# Reviewing an antibody Fv against an OmpR/PhoB-type domain

The target is an OmpR/PhoB-type domain-containing protein from Pseudonocardiales.

Target sequence: MWVVGEVPNFGVLGVIRVQVGAALIDVGHARQRCVLAALLVEPNRPVSVDLLIERVWGERPPTRARGTLYGYLHRLRQALAGVGAEIRRGGGGYVLEVDEESVDLLL

Starting Fv, numbered sequentially along each chain: VH: QVQLVETGGGLVQPGGSLRLSCEASEITISDYLMTWVRQAPGKGLEWVSLINIEEPPALSDSLKGRFTVSRDNSKNTMNLEMNSLRAGDTAVYYCAREYFEGDGALDVWGQGTTVTVSS VL: AIQLTQSPSSLSASVGDRVTITCQATHDIRDYMNWYQQKPGKAPKLLIYDTSTLHTGVPSRFSGSGFGTTFTFTISSLQPEDIATYFCHQTYSYPGIFGPGTKVEIK

The two are predicted to dock like this:
């Protein structure tokens, strides 16, 4: 069972946490957590690469943002290995596959 | 300590070929965007190539067709194959790792390997 | 493509002096400027990324500022170990290029 941060504190990435039982899972730095948060807004549904880039870098991202995003997604997959959630490529973007009843977005 | 070590430099005649390797320790190279940067004697730094994670590698436009970059995950290395070498390719070649928070900033560099192209 | 210039191309200063280096870009790169130190015979070392954020372990006497096309790098109190060439590096637009460098020497 894991828990993520609450939705109401949206100003600074939000407070994203992943728990399995009592253990907190290290999901990395602020930008990496922002990617995870963007996927968690629509669990089990594709989020486009362009939307992920917009959520992390805002307007006028650097031209290399896509490569950096793939690095974040790669490291998130490693962090979530064995957690019962999976980031999968599909639908022109990425999908966080997870049991929605196990998602508890907290601040 | 994360370390990158380049090998394969040397003296070569114009038109020749060399293969450079960058071996990483304490990290898995396939987890990172990796870059080759070169520096001609007394000159500045020039980007050569990037190995992406889920996209094809990128090379400097002026080097396409002569240079190829690849990754060998079983050896934890990044390689630069250089063909049709010219005097202008004389440089120290560095491999470097992109810092994941830096948007293309390079936080770990190897010591470099020297390529000299002369007749 | 974006071009970078640095000024001055070289300078000499005394230990304890404040040193300022300017990097100019031909196009707006927002805050995607990085700074490196290269000592003779050594590889470059990342000092500053995202214009003003010090990389881990970098002394606080180093700082950076700017936005858009004009960027400054400052050593607040020059030390003997700061003898090096300093490079700016933009990563907003592909390909990310380096400035020509500024050589810093002690009087």
């Amino acid at each position: 069972m894991w828990v993520v941060g609450e939705v109401p504190n949206f100003g600074v990435l939000g407070v994203i946490r992943v728990q399995v039982g009592a253990a907190l899972i290290d999901v990395g730095h602020a930008r990496q957590r922002c990617v995870l948060a963007a996927l968690l807004v629509e669990p089990n549904r594709p989020v486009s690469v362009d939307l992920l880039i917009e959520r992390v870098w805002g307007e006028r991202p650097p031209t290399r943002a896509r490569g950096t995003l793939y690095g974040y997604l790669h490291r998130l997959r490693q962090a979530l290995a064995g957690v019962g959630a999976e980031i999968r490529r599909g639908g022109g973007g990425y999908v966080l596959e997870v049991d929605e009843e196990s998602v508890d977005l907290l601040l | 300590q994360v370390q990158l070590v380049e090998t394969g430099g040397g003296l070569v005649q114009p038109g020749g070929s060399l293969r450079l390797s960058c071996e990483a320790s304490e990290i898995t190279i396939s987890d990172y965007l990796m870059t080759w940067v070169r520096q001609a004697p007394g000159k500045g730094l020039e980007w050569v190539s990037l190995i992406n994670i889920e996209e094809p590698p990128a090379l400097s436009d002026s080097l396409k067709g002569r240079f190829t970059v690849s990754r060998d995950n079983s050896k934890n290395t990044m390689n630069l194959e250089m063909n049709s070498l010219r005097a202008g390719d004389t440089a120290v070649y560095y491999c470097a790792r992109e810092y994941f928070e830096g948007d293309g900033a390079l936080d770990v560099w190897g010591q470099g390997t020297t390529v000299t192209v002369s007749s | 493509a974006i071009q970078l210039t640095q000024s001055p191309s070289s300078l000499s200063a005394s230990v304890g002096d404040r040193v300022t280096i300017t990097c100019q870009a031909t196009h707006d790169i927002r805050d995607y400027m990085n700074w490196y130190q290269q000592k003779p015979g050594k590889a470059p070392k990342l000092l500053i990324y995202d214009t003003s954020t010090l990389h881990t372990g970098v002394p606080s006497r180093f700082s950076g500022s700017g936005f858009g096309t004009t960027f400054t790098f400052t050593i607040s109190s020059l030390q003997p170990e700061d003898i090096a060439t300093y490079f700016c590096h933009q990563t907003y637009s592909y390909p990310g290029i380096f400035g020509p460098g500024t050589k810093v020497e002690i009087k």

Every structure and binding effect described here is computed rather than measured.

## Trial 1: light Tyr32Glu and Tyr94Asp

Binding after these two swaps is predicted to be weaker than for the starting Fv, which remains the working design. Light Tyr32 in CDR-L1 rests on target Pro62, while light Tyr94 in CDR-L3 lies against target Arg64 and hydrogen-bonds through its backbone to target Thr63. The variant cannot be placed reliably, so its contacts are unknown. Glutamate is plausibly a poor substitute for a ring against proline, but neither swap is tested alone.

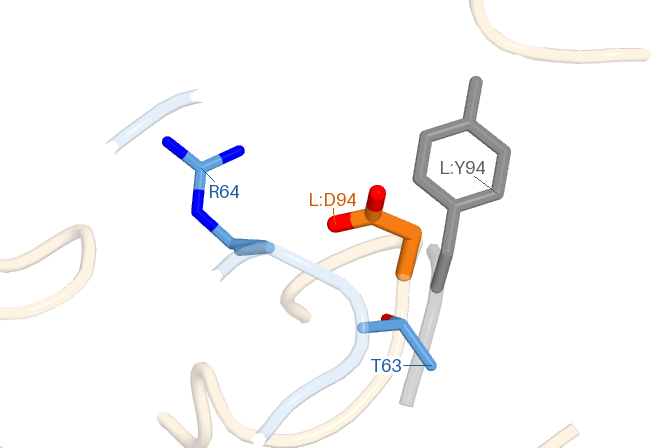
Light Tyr94Asp beside target Thr63 and Arg64, with the old side chain gray, the new one orange and target residues blue. In every panel, a dashed line is a polar contact in that particular model; the discussion ignores those that don't recur across predictions.

## Trial 2: light Arg30Ile and Tyr92Ile

The double isoleucine variant should bind less tightly than the working design. Light Arg30 hydrogen-bonds to the backbone of target Glu59 and Arg60, despite the nearby like charge, and light Tyr92 covers target Pro61 and Pro62. No dependable pose emerges, but isoleucine offers neither side-chain hydrogen bonds nor a flat face, so the hold on this target loop may loosen.

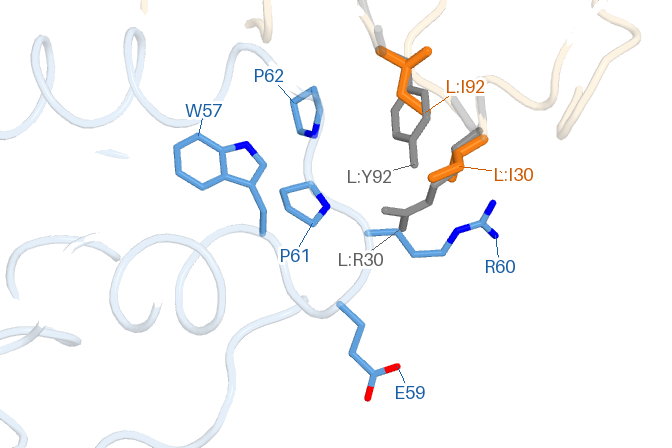
Light Tyr92Ile and Arg30Ile with target Trp57 and Glu59 through Pro62.

## Trial 3: heavy Ile53Thr and Asp103Phe, light Asp50Lys

In silico, this combination should lower affinity. Heavy Asp103 in CDR-H3 and light Asp50 in CDR-L2 both form salt bridges with target Arg31, and the former also hydrogen-bonds to target Trp57. Heavy Ile53 leans on target His74. The new arrangement is uncertain, though removing both acids and putting a lysine near the arginine probably turns attraction into repulsion.

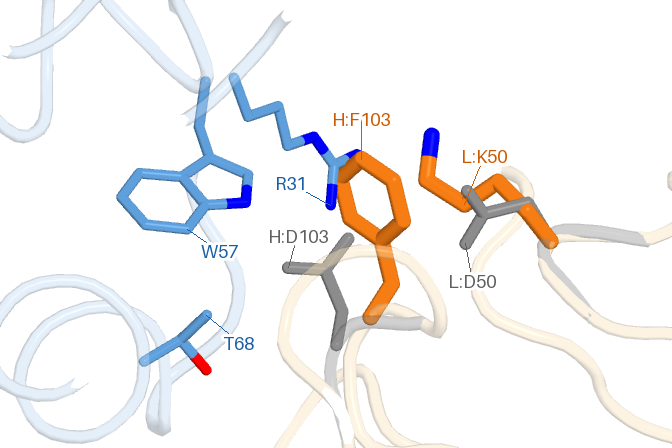
Heavy Asp103Phe and light Asp50Lys, overlaid on the earlier pose, with target Arg31, Trp57 and Thr68.

## Trial 4: heavy Leu33Phe and Ile53Val, light Asp50Phe

Predicted binding after these swaps is far weaker. Heavy Leu33 in CDR-H1 sits against target Gly67, where a helix backbone may leave little room for a ring. Valine shortens the heavy side chain that meets target His74, and light Phe50 cannot form a salt bridge with target Arg31. Without a trustworthy model of the complex, these costs remain inferences.

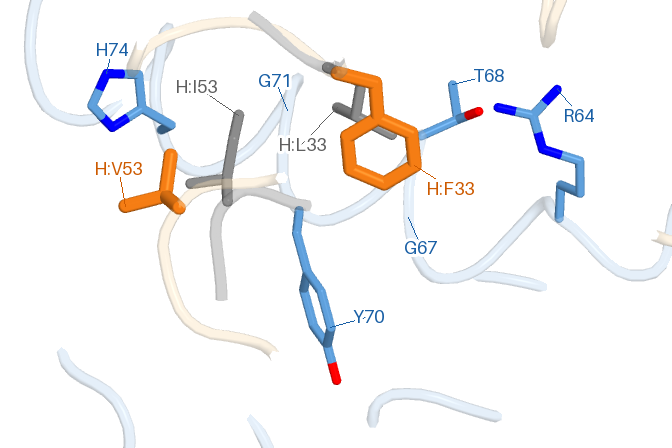
Heavy Leu33Phe and Ile53Val, overlaid on the earlier pose, near target Gly67, Tyr70, Gly71 and His74.

## Trial 5: heavy Tyr32Phe and Glu98Tyr

This variant should bind much less tightly than the working design. Heavy Tyr32 only grazes target Arg75, whereas heavy Glu98 in CDR-H3 pairs with target Arg64. The swaps remove a hydroxyl from the first and replace the second with a bulky neutral ring. Crowding near target Arg64 could matter as well as charge, although the variant's position is unresolved.

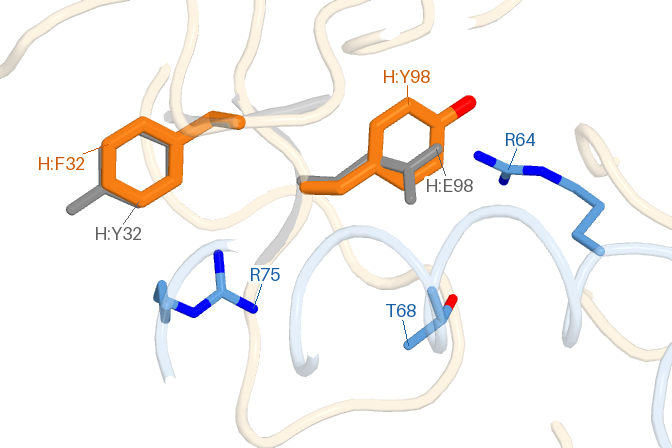
Heavy Glu98Tyr and Tyr32Phe, overlaid on the earlier pose, with target Arg64, Thr68 and Arg75.

## Trial 6: heavy Asp31Asn, Leu50Phe and Glu55Asp

In silico, these swaps should lower affinity sharply. Heavy Asp31 hydrogen-bonds to target His74 and Gln78, heavy Glu55 lies along target Arg66 and Tyr70, and heavy Leu50 just reaches target Arg64. Lost charge near a basic helix, shorter reach and added bulk could each contribute. No reliable structure is available to separate them.

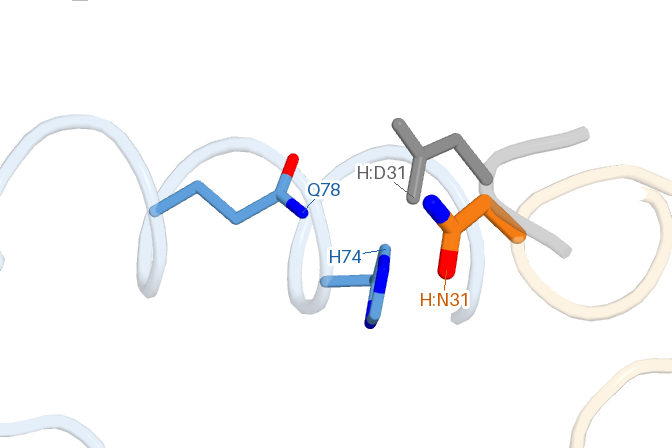
Heavy Asp31Asn with target His74 and Gln78.

## Trial 7: heavy Glu54Gly, light Tyr92Lys

Binding after this pair is expected to be weaker. Heavy Glu54 in CDR-H2 touches target Tyr70, bridges to target Arg77 and Arg89, and hydrogen-bonds to the target's own Tyr94. Glycine removes that whole side chain. Light Lys92 gives up the ring over the target's prolines and may bring positive charge near target Arg60, though its placement is unclear.

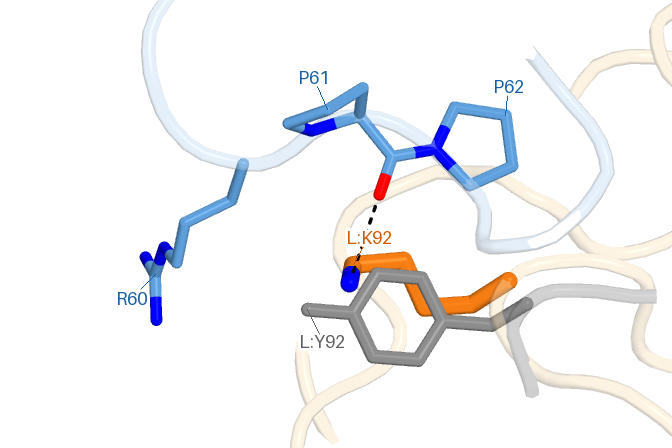
Light Tyr92Lys with target Arg60, Pro61 and Pro62.

## Trial 8: heavy Asp31Glu, Tyr32Trp and Ile53Lys

The triple variant should bind far less tightly than the working design. All three original residues face the target helix around His74 and Arg75. The modelling settles on no convincing complex. Two enlarged CDR-H1 side chains may fit poorly there, and lysine adds positive charge beside an already basic surface.

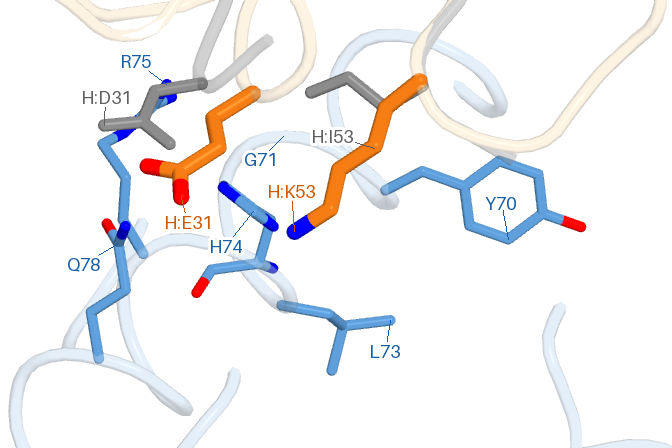
Heavy Asp31Glu and Ile53Lys, overlaid on the earlier pose, near target Tyr70, His74, Arg75 and Gln78.

## Trial 9: heavy Leu33Trp, light Tyr92Leu

In silico, these two swaps should greatly reduce affinity. Tryptophan puts an even larger ring than trial 4 does where heavy Leu33 meets target Gly67. Light Leu92 is hydrophobic but lacks the aromatic face that covers target Pro61 and Pro62. Both concerns echo earlier trials, although the new contacts cannot be established.

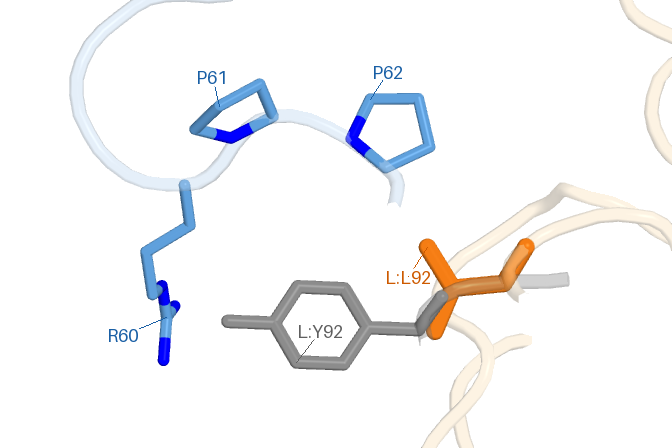
Light Tyr92Leu with target Arg60, Pro61 and Pro62.

## Trial 10: heavy Asp31Tyr and Leu50Tyr, light Tyr92Trp

Computed binding after these aromatic swaps is weaker. Light Trp92 keeps a ring available for the target's prolines, but heavy Tyr31 replaces a small hydrogen-bonding acid beside target His74 and Gln78, and heavy Tyr50 adds bulk near target Arg64. With the pose in doubt, whether tryptophan alone is tolerated stays open.

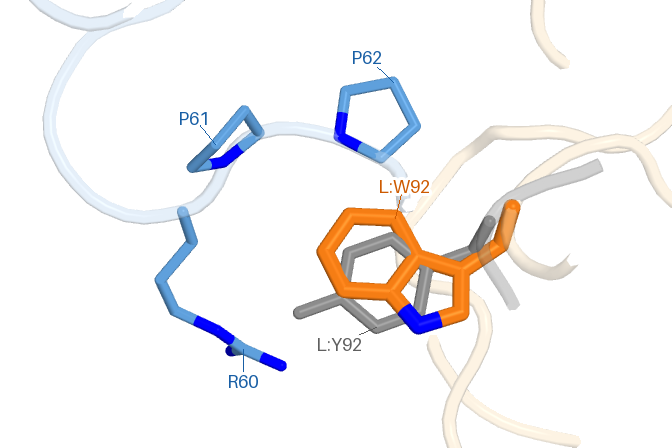
Light Tyr92Trp with target Arg60, Pro61 and Pro62.

## Trial 11: heavy Ser30Thr and Gly104Thr

The double threonine variant should bind much less tightly than the working design. Heavy Ser30 and Gly104 merely brush target His74 and Arg64, respectively, and the variant has no secure placement, so contacts do not explain the size of the loss. Glycine may give CDR-H3 a backbone shape or clearance that branched threonine cannot.

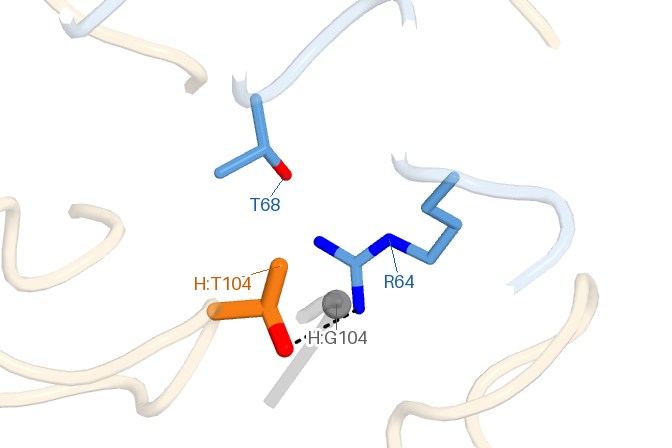
Heavy Gly104Thr with target Arg64 and Thr68.

## Trial 12: light Ser93Asp and Tyr94Asp

In silico, the two aspartates should raise affinity, and both enter the working design. Light Ser93 scarcely meets target Thr63, whereas Asp93 hydrogen-bonds to it. Light Asp94 keeps the tyrosine's backbone hydrogen bond to target Thr63 and its contact with target Arg64, and adds a salt bridge to that arginine. Heavy Leu50 now also rests against target Arg64.

Short acids seem well matched to this loop's hydroxyl and positive charge. Light Tyr94Asp also appears in trial 1, so the opposite outcomes point to its partners: light Tyr32Glu may hurt, light Ser93Asp may help, or both.

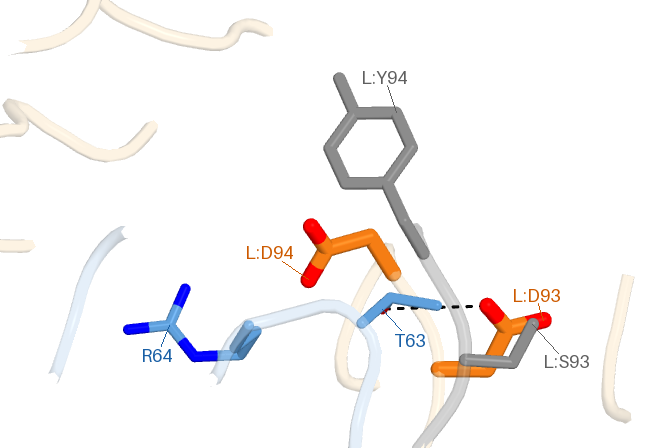
Light Tyr94Asp and Ser93Asp with target Thr63 and Arg64.

## Trial 13: heavy Ser30Gln and Glu101Ser, light Asp94Tyr

Binding after these swaps is predicted to be far weaker than for the updated working design. Restoring light Tyr94 removes the acid newly paired with target Arg64. Heavy Glu101 lies against target His29 and hydrogen-bonds to the backbone of target Ala30, which serine may be too short to reach. Heavy Ser30 has only marginal contact with target His74. The variant's geometry is uncertain, and the loss cannot be assigned to the reversion alone.

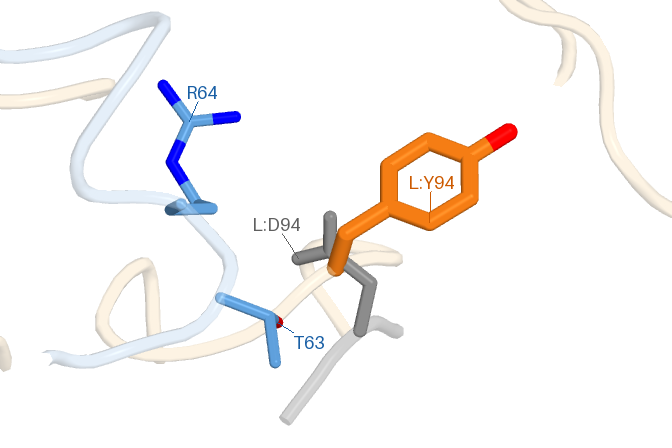
Light Asp94Tyr with target Thr63 and Arg64.

## Trial 14: light Arg30Thr and Asp94Thr

This variant should bind less tightly than the working design. Light Thr30 still touches target Arg60 and removes the like-charge pairing, but loses the hydrogen bonds to the backbone of target Glu59 and Arg60. Light Thr94 only skims target Thr63 and Arg64, without the hydrogen bond or salt bridge, and heavy Leu50 loses its contact with that arginine. A new salt bridge from heavy Glu55 to target Arg66 apparently does not compensate.

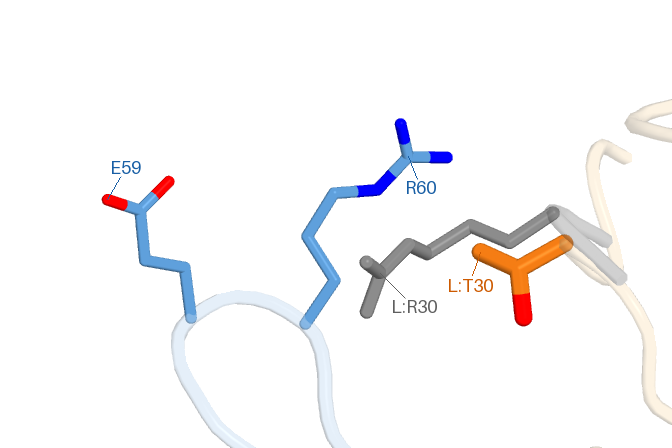
Light Arg30Thr with target Glu59 and Arg60.

## Trial 15: heavy Asn52Gln, light Asp31Gly and Gly96Ser

In silico, these swaps should raise affinity, and all three are carried forward. Heavy Gln52 in CDR-H2 grazes target Gly67 just as asparagine does, and neither light position has a lasting target contact before or after. Light Tyr92 even loses a hydrogen bond from its backbone to target Thr63. The contacts do not explain the gain, which might come from loop shape.

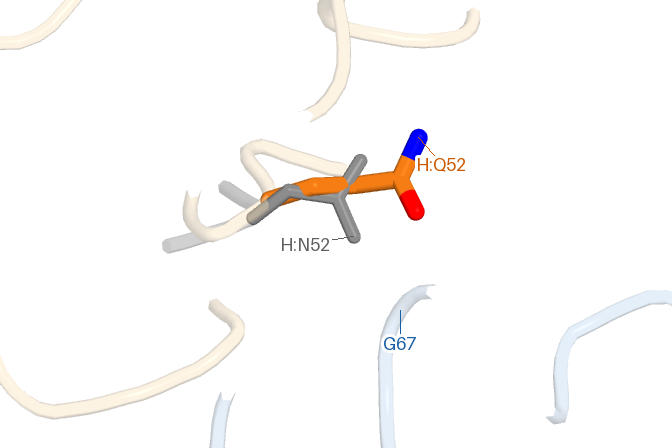
Heavy Asn52Gln with target Gly67.

## Trial 16: heavy Gly104Tyr, light Tyr32Glu and Thr91Ala

Modelled binding after this combination is far weaker. In the working design, light Tyr32 lies against both target Trp57 and Pro62, while heavy Gly104 and light Thr91 lightly touch target Arg64 and Pro62, respectively. No credible pose results. Losing the light-chain ring and filling the glycine's space are reasonable suspects, consistent with trials 1 and 11.

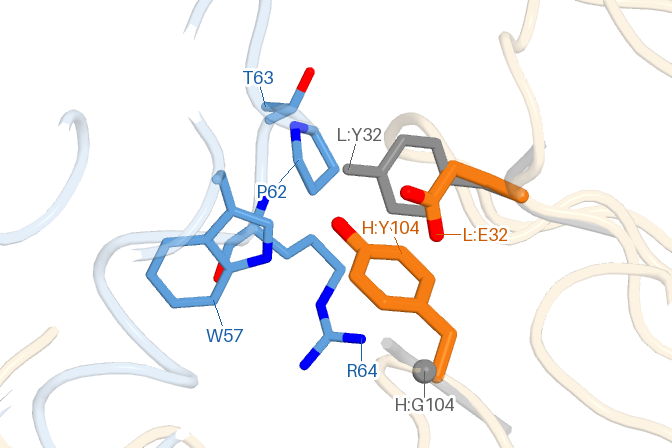
Light Tyr32Glu and heavy Gly104Tyr, overlaid on the earlier pose, with target Trp57, Pro62, Thr63 and Arg64.

## Trial 17: heavy Leu33Gln and Glu98Asp, light Thr91Ala

This variant should bind more tightly than the working design, and replaces it. Heavy Leu33 by now only brushes target Arg64, Gly67 and Thr68, whereas Gln33 hydrogen-bonds to that threonine. A flexible polar side chain may suit this helix better than the rings of trials 4 and 9.

Heavy Asp98 gives up the salt bridge to target Arg64 and has no persistent contact, so that bridge is dispensable in this setting. Light Ala91, like threonine, hardly meets target Pro62. Elsewhere, light Asp50 regains its starting salt bridge to target Arg31, heavy Glu54 loses its hydrogen bond to target Tyr94, and light Asp94 loses close packing against target Arg64 while keeping the salt bridge. No single swap can take the credit.

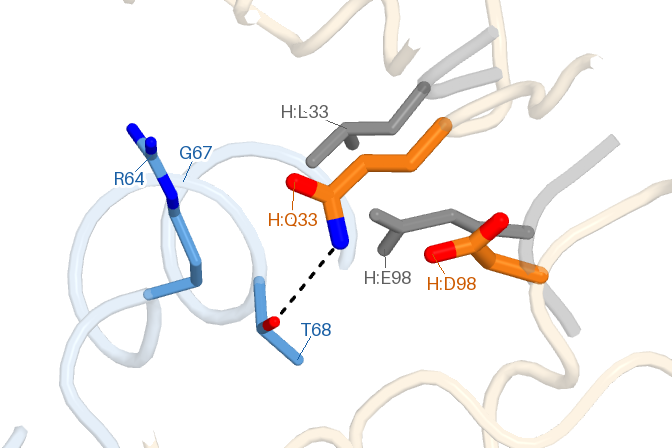
Heavy Leu33Gln and Glu98Asp with target Arg64, Gly67 and Thr68.

## The final design

The best design combines heavy Leu33Gln, Asn52Gln and Glu98Asp with light Asp31Gly, Thr91Ala, Ser93Asp, Tyr94Asp and Gly96Ser. Its predicted binding is far stronger than that of the starting Fv, and its interface is modelled with moderate confidence.

Final sequence: VH: QVQLVETGGGLVQPGGSLRLSCEASEITISDYQMTWVRQAPGKGLEWVSLIQIEEPPALSDSLKGRFTVSRDNSKNTMNLEMNSLRAGDTAVYYCARDYFEGDGALDVWGQGTTVTVSS VL: AIQLTQSPSSLSASVGDRVTITCQATHDIRGYMNWYQQKPGKAPKLLIYDTSTLHTGVPSRFSGSGFGTTFTFTISSLQPEDIATYFCHQAYDDPSIFGPGTKVEIK

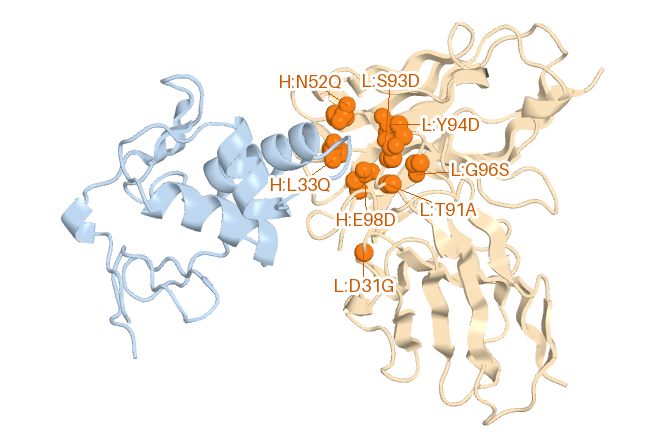
The whole final complex, with the target pale blue, the binder pale orange and side chains that differ from the start as orange spheres.

## What this target wants from a binder

The predictions favor acids facing the target's arginines: light Asp28 at Arg60, light Asp94 at Arg64, and heavy Asp103 with light Asp50 at Arg31. They favor tyrosines at light 32 and 92 over the patch formed by target Trp57, Pro61 and Pro62. Hydrogen-bonding side chains suit light 30, light 93 and heavy 33, where arginine, aspartate and glutamine meet the target's Glu59 backbone, Thr63 and Thr68, respectively. Heavy Asp31 at target His74, heavy Ile53 through Glu55 around target Tyr70, and heavy Phe100 and Glu101 at target His29 also carry the interface.

The predictions disfavor rings at heavy 33, 50 and 98, larger replacements for heavy Gly104, added lysines near the basic surface, and removal of the acids around target Arg31. Every trial combines swaps, so each preference is an inference from the combinations tried.